# Fitting a minibinder to a Vibrio UPF0231 protein

The surface covered by the binder took in an exposed strand edge, neighbouring helices and a stretch of loops rich in acidic and hydrophobic side chains. It belonged to our target, the Vibrio UPF0231 protein VIBC2010_01833. The 63-residue binder laid a strand along that edge and set two helices against the rest.

Target: MEFEFIRNTLMGEYYVKSSMGHEVVGRWLQEEVGKNIEILTQVEQLISNARTCPQREHILEGTEISLCIEGDEVCITENTLGLASDQILDSEFELYESESSARCGIEDFCDLIEQWRAFLTTK

Starting binder: QRRYRNGDHVTIYDDVSPSELMDLIMERELWKLYRLIRRGIATPAQRRRYRRIYAAYRRRKQQ

Computed backbone of the complex, before any changes:
């Protein structure tokens, strides 16, 4: 999986683009983690816990996208939408859809998180 | 210095074109508004904003 970290120094904003098939990972990183160091630290702790106890599921629920680690596999999945959601948008629902989940190895995921922390702390 | 590894490749950009930046901004806003709409908590103003941005975004992608 490949990522682009984009800094808008004028506005102080960050964006993440991802390779095909891993768009939900980039979206999770941009929107669920973002610049929130407390959440980033929780993610790092989750990785550590998963390495220590690989036979358990390790979950960090987000508002829209959740992280799960089991064994040496990381899964990032969009939370289910409410069934009573506004159906009138079906004819207007042309936002480009990507896969609702993606998987990667825990080592690749740890490297991604290390690079995100470095990106947030480097000018 | 950036580090590159098998299976995970990150490139850092500080210098994207204004056009690419606008696309990133629109995509982020559309996704946020879409979440609110699909969860049934979007205001009428947020629904109108979504439609306006989406129409503009589609036109940009057709150029």
């Amino acid at each position: 999986m490949e990522f682009e970290f984009i800094r808008n120094t004028l506005m102080g904003e960050y964006y993440v683009k991802s390779s095909m098939g891993h768009e939900v990972v980039g979206r999770w990183l941009q929107e669920e983690v973002g610049k929130n160091i407390e959440i980033l630290t929780q993610v790092e702790q989750l990785i550590s816990n998963a390495r220590t106890c690989p036979q358990r599921e390790h979950i960090l629920e987000g508002t829209e996208i959740s992280l799960c680690i089991e064994g040496d596999e990381v899964c990032i999945t969009e939370n289910t939408l409410g069934l009573a959601s506004d159906q009138i948008l079906d004819s207007e629902f042309e936002l480009y859809e990507s896969e609702s989940s993606a998987r990667c190895g825990i080592e690749d995921f740890c490297d991604l998180i290390e690079q995100w922390r470095a990106f947030l702390t480097t000018k | 210095q950036r580090r590159y590894r098998n299976g995970d490749h990150v490139t850092i950009y500080d210098d994207v074109s204004p056009s690419e930046l606008m696309d990133l901004i629109m995509e982020r806003e559309l996704w946020k508004l879409y979440r609110l709409i699909r969860r049934g908590i979007a205001t009428p103003a947020q629904r109108r904003r979504y439609r306006r941005i989406y129409a503009a975004y589609r036109r940009r992608k057709q150029q």

Every structure and every effect on binding here was computed, and none was measured. Each mutant was built on the working design, the best so far, and compared with it.

## 1. G7→I + I25→V + R47→Q

Predicted binding deteriorated after these changes. In a binder loop, the new I7 only grazed the target's M1. Helical V25 brushed target Y15 as isoleucine had, and position 47 stayed out of contact. The contacts left the decline unexplained.

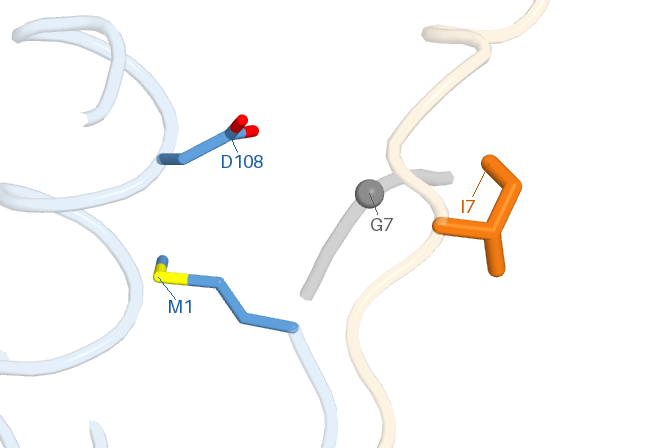
G7→I near target M1 and D108, with the old side chain gray, the new one orange and target residues blue. Here and below, any dashes link polar atoms that lie close in one sampled model; some don't hold up in repeat predictions, and the text doesn't count them.

## 2. L24→I + R38→G + Y54→H

This mutant was predicted to bind far more weakly, and it had no reliable pose. All three helical positions had been engaged: L24 with the target's I6, Y15 and K17, R38 with its L81, and Y54 with its E94 and L95. Disturbing them together may have removed too much support.

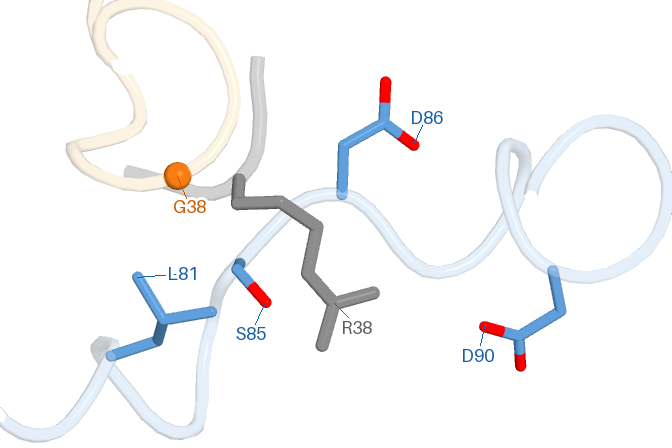
R38→G near target L81, S85, D86 and D90, with the mutant laid onto the earlier pose.

## 3. Y13→Q + R38→G + K61→F

Here the modelled association was disfavored. Q13 kept the strand pairing and hydrogen-bonded to target E4, but G38 lost the contact with target L81, and F61 found no partner. The binder shifted, and its R28 lost salt bridges to target E13 and E31.

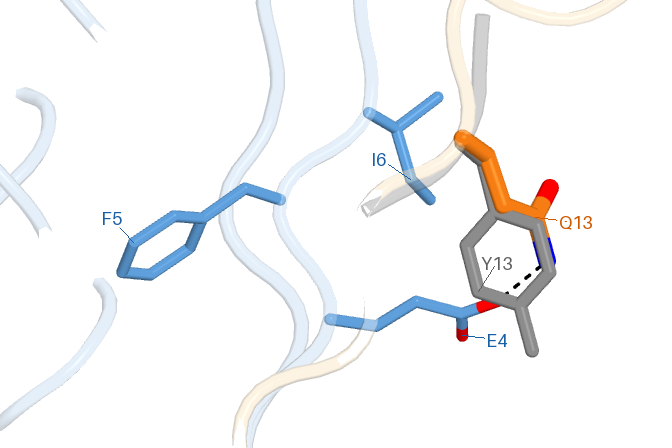
Y13→Q beside target E4, F5 and I6.

## 4. I12→L + L30→Y + R39→F

Predicted binding remained comparable, so the working design stayed. L12 met target F5 and F119 as before, while Y30 left target L95. In a shifted pose, F39 traded a salt bridge with target E64 for packing against I88, E92, L95 and Y96. Gains and losses may have cancelled.

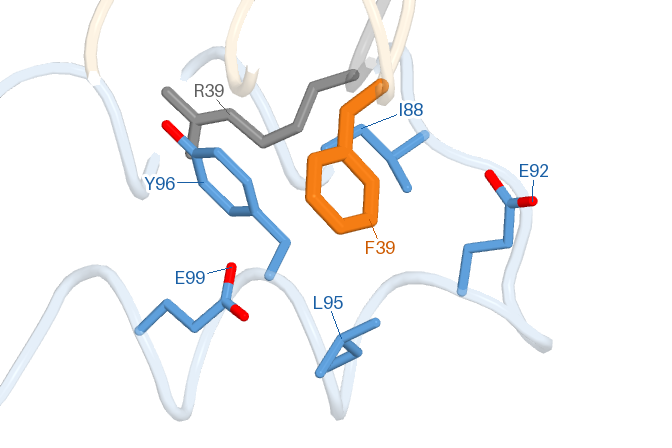
R39→F near target I88, E92, L95 and Y96, with the old binder laid onto the new pose.

## 5. D8→E + I12→V + Y54→F

We had weaker predicted binding here. Position 8 remained free, and V12 retained target F5 and F119. F54, lacking tyrosine's hydroxyl, still rested on target L95 but lost the hydrogen bond to its backbone and the packing on E94, a plausible cost.

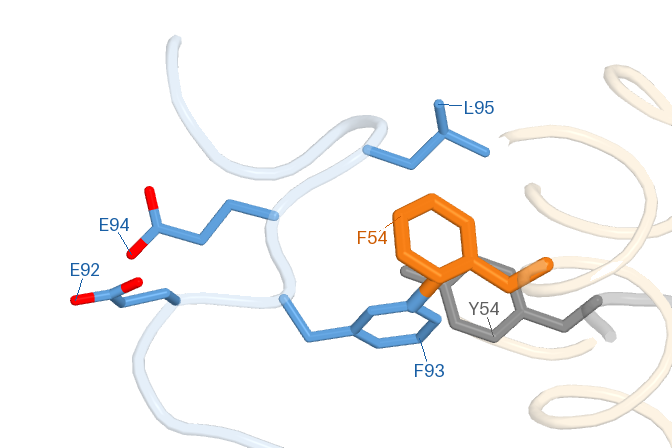
Y54→F beside target E92, F93, E94 and L95.

## 6. V16→L + Y54→F + K61→Q

The computed association was strongly disfavored, with no dependable pose. Binder V16 had rested on target I6, while K61 had made no lasting contact. Y54→F alone had not abolished the previous mutant's pose, so the bulkier L16 may have added strain.

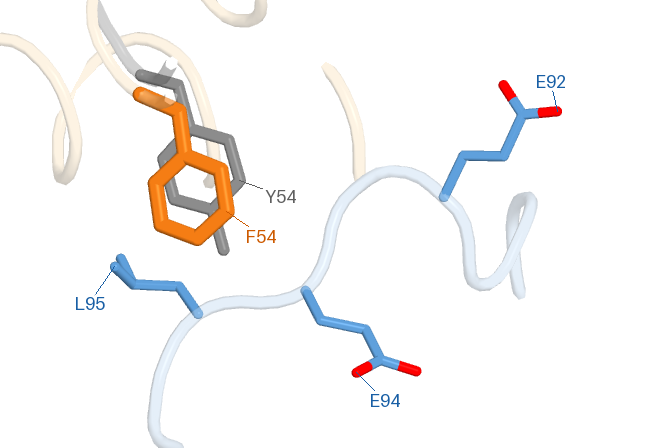
Y54→F near target E92, E94 and L95.

## 7. Q1→G + N6→L + I12→V

Predicted binding improved, and this became the working design. N6 had sat unengaged in a binder loop, whereas L6 packed against Q115, A118 and F119 on a target helix. V12 kept only target F119, and position 1 stayed free. Covering that largely hydrophobic patch was the likeliest benefit, though no mutant isolated it.

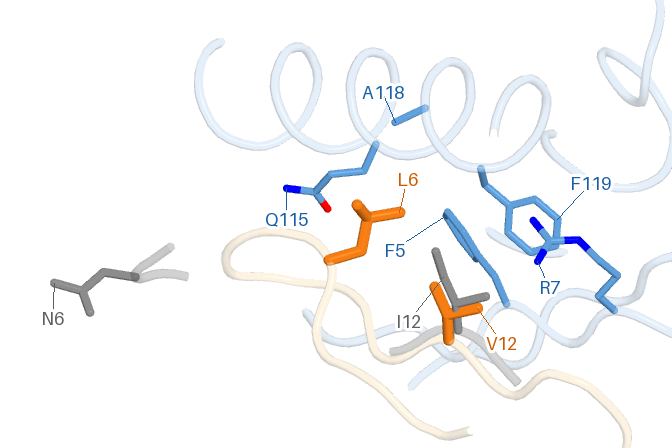
N6→L and I12→V near target F5, Q115, A118 and F119, with the old binder laid onto the new pose.

## 8. I25→M + R39→A + Y54→A

This binder was expected to bind more weakly. A39 gave up the salt bridge to target E64. A54 scarcely reached target L95, where tyrosine had covered both it and E92, and M25 loosened the contact with target Y15. Less contact at every changed site probably added up.

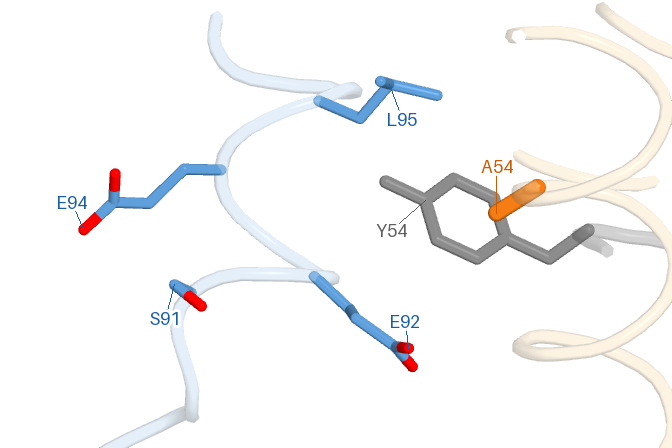
Y54→A beside target S91, E92, E94 and L95.

## 9. Y13→R + S17→D + K32→R

Association was again disfavored in the prediction. R13 formed a salt bridge with target E4 but approached the positive K17. R32 lost lysine's bridge to target E31, and position 17 of the binder remained free. Binder D15 also lost hydrogen bonds to target R7 and T9, perhaps loosening the strand's end.

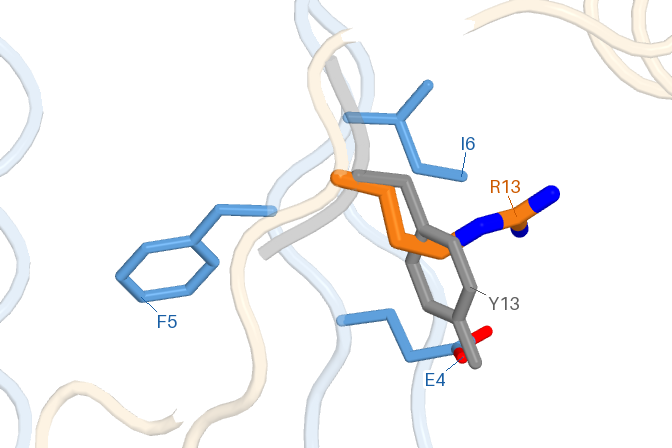
Y13→R beside target E4, F5 and I6.

## 10. G7→S + K32→R + A56→V

Modelled binding deteriorated. S7 gained a hydrogen bond to target D111 and packed on Q115, while V56 touched nothing on the target. But R32 again missed target E31, binder R5 lost its bridge to target E2, and L6 left target A118. The new bond apparently could not compensate.

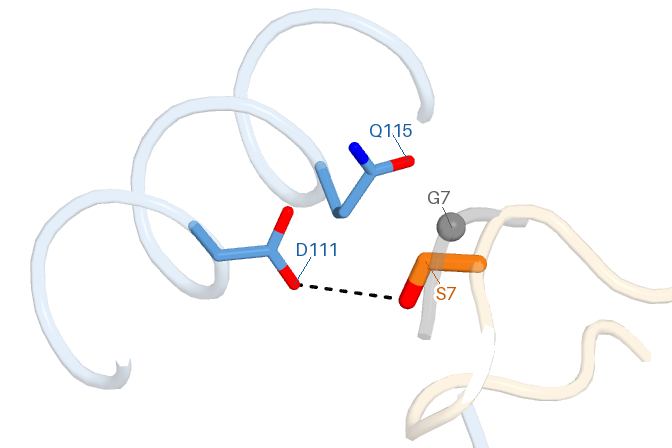
G7→S beside target D111 and Q115.

## 11. Y4→H + D14→E + Y34→L

This mutant was predicted to bind more weakly. E14 preserved the salt bridge to target R7, H4 lost only glancing contacts, and position 34 moved from target L89 to F93. More telling, perhaps, the binder's W31 lost its packing on target E31, E64 and I65.

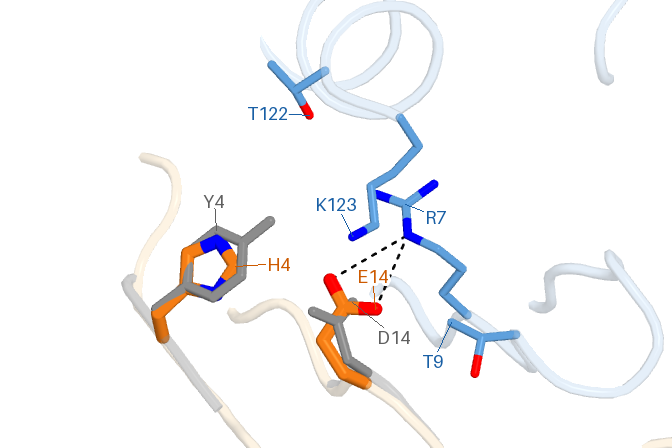
D14→E and Y4→H near target R7, T9, T122 and K123.

## 12. D14→E + Y34→R + R39→K

The computed association was favored, and we carried all three changes forward. R34 exchanged packing on target L89 for a salt bridge with E78, to which binder W31 now hydrogen-bonded. K39 kept the bridge to target E64 and added packing on L81, while E14 lost its bridge to target R7. Positive charge probably suited this acidic patch, although the credit could not be divided.

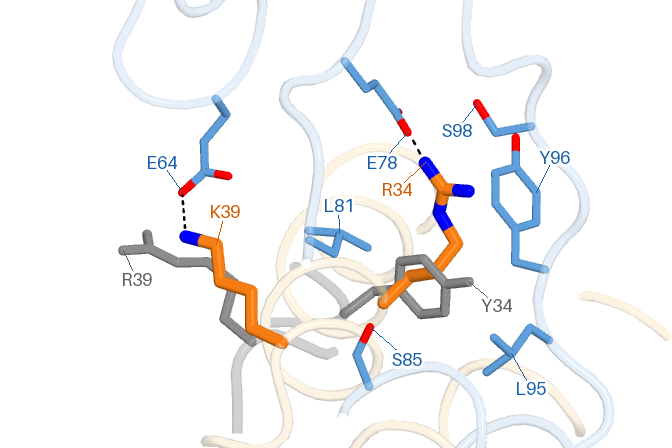
R39→K and Y34→R near target E64, E78, L81 and L95.

## 13. Y13→R + K32→R + Y54→L

Predicted binding declined. R13 again paired with target E4 at the price of nearing K17, and R32 lost a faint contact with target E31. L54 held only target L95, where tyrosine had also covered E94 and Y96. Binder D15 once more lost its bonds to target R7 and T9.

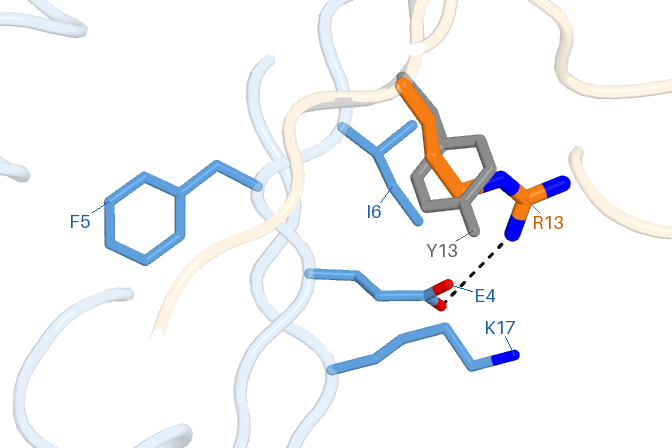
Y13→R beside target E4, F5, I6 and K17.

## 14. Y13→R + Y54→L + Q62→A

This mutant was predicted to bind about as strongly as the working design, which we kept. R13 and L54 behaved much as before, and position 62 stayed clear of the target. With K32 retained, D15's bonds survived. That cast suspicion on K32→R, though Q62→A also distinguished the two mutants.

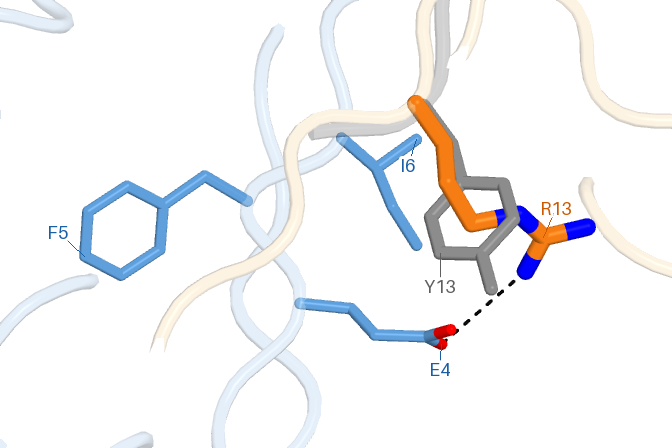
Y13→R next to target E4, F5 and I6.

## 15. E14→V + R38→Q + Y54→L

The modelled association was heavily disfavored, and the pose shifted. R38 had bridged to target E78 and packed on L81 and L95, whereas neutral Q38 merely brushed S85 and L89. L54 slid to target F93, and V14 remained marginal. Since Y54→L had just been tolerated, losing the arginine seemed the likelier cause.

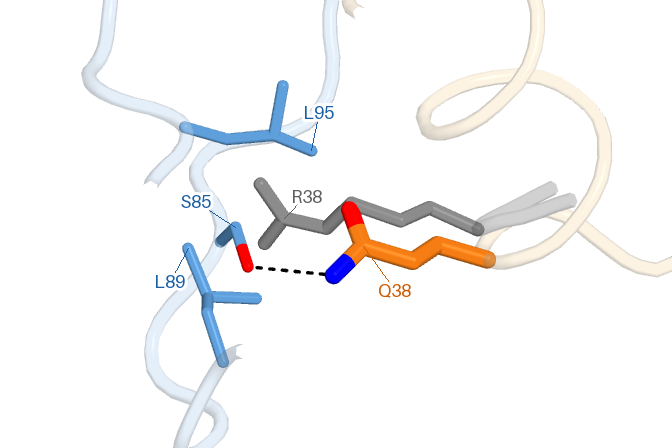
R38→Q near target S85, L89 and L95, with the old binder laid onto the new pose.

## 16. L6→F + R28→I + K39→Q

Predicted binding deteriorated sharply. F6 kept leucine's partners, but I28 and Q39 gave up salt bridges to target E31 and E64. I28 settled on target Y15 and R27, and Q39 hydrogen-bonded to the backbone of target N79. These neutral contacts were probably poor substitutes on an acidic surface.

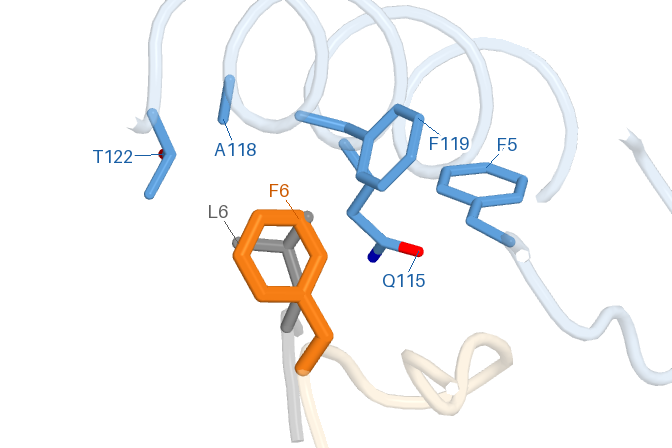
L6→F beside target F5, Q115, A118, F119 and T122.

## What this target wanted

The best design was mutant 12, carrying Q1→G + N6→L + I12→V + D14→E + Y34→R + R39→K. It was predicted to bind far better than the start, with a confidently modelled interface.

Final binder: GRRYRLGDHVTVYEDVSPSELMDLIMERELWKLRRLIRKGIATPAQRRRYRRIYAAYRRRKQQ

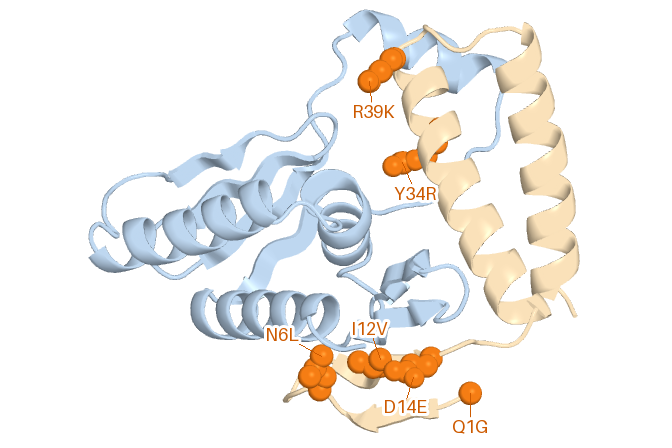
The final complex, with the target pale blue, the binder pale orange and side chains differing from the start as orange spheres.

The predictions favored a binder strand whose backbone, at H9, T11, Y13 and D15, paired with target F3, F5 and R7. Around it they favored aliphatic side chains: L6, V10 and V12 against the target's F5, Q115, A118 and F119, and V16 and L24 against its I6 and Y15.

On the first helix they favored long, positive side chains, with R28 facing target E31, R34, R35 and R38 facing E78, and R35 and K39 facing E64. Large aromatics completed the interface, W31 against target E64 and I65, and Y50, Y54 and Y57 along the target's F93–Y96 loop.

Since changes always came in groups, the cautions were inferences: avoid neutralizing several of those charges, shortening R38 or swapping K32 for arginine. Y54 was also best left alone, although one mutant tolerated leucine there.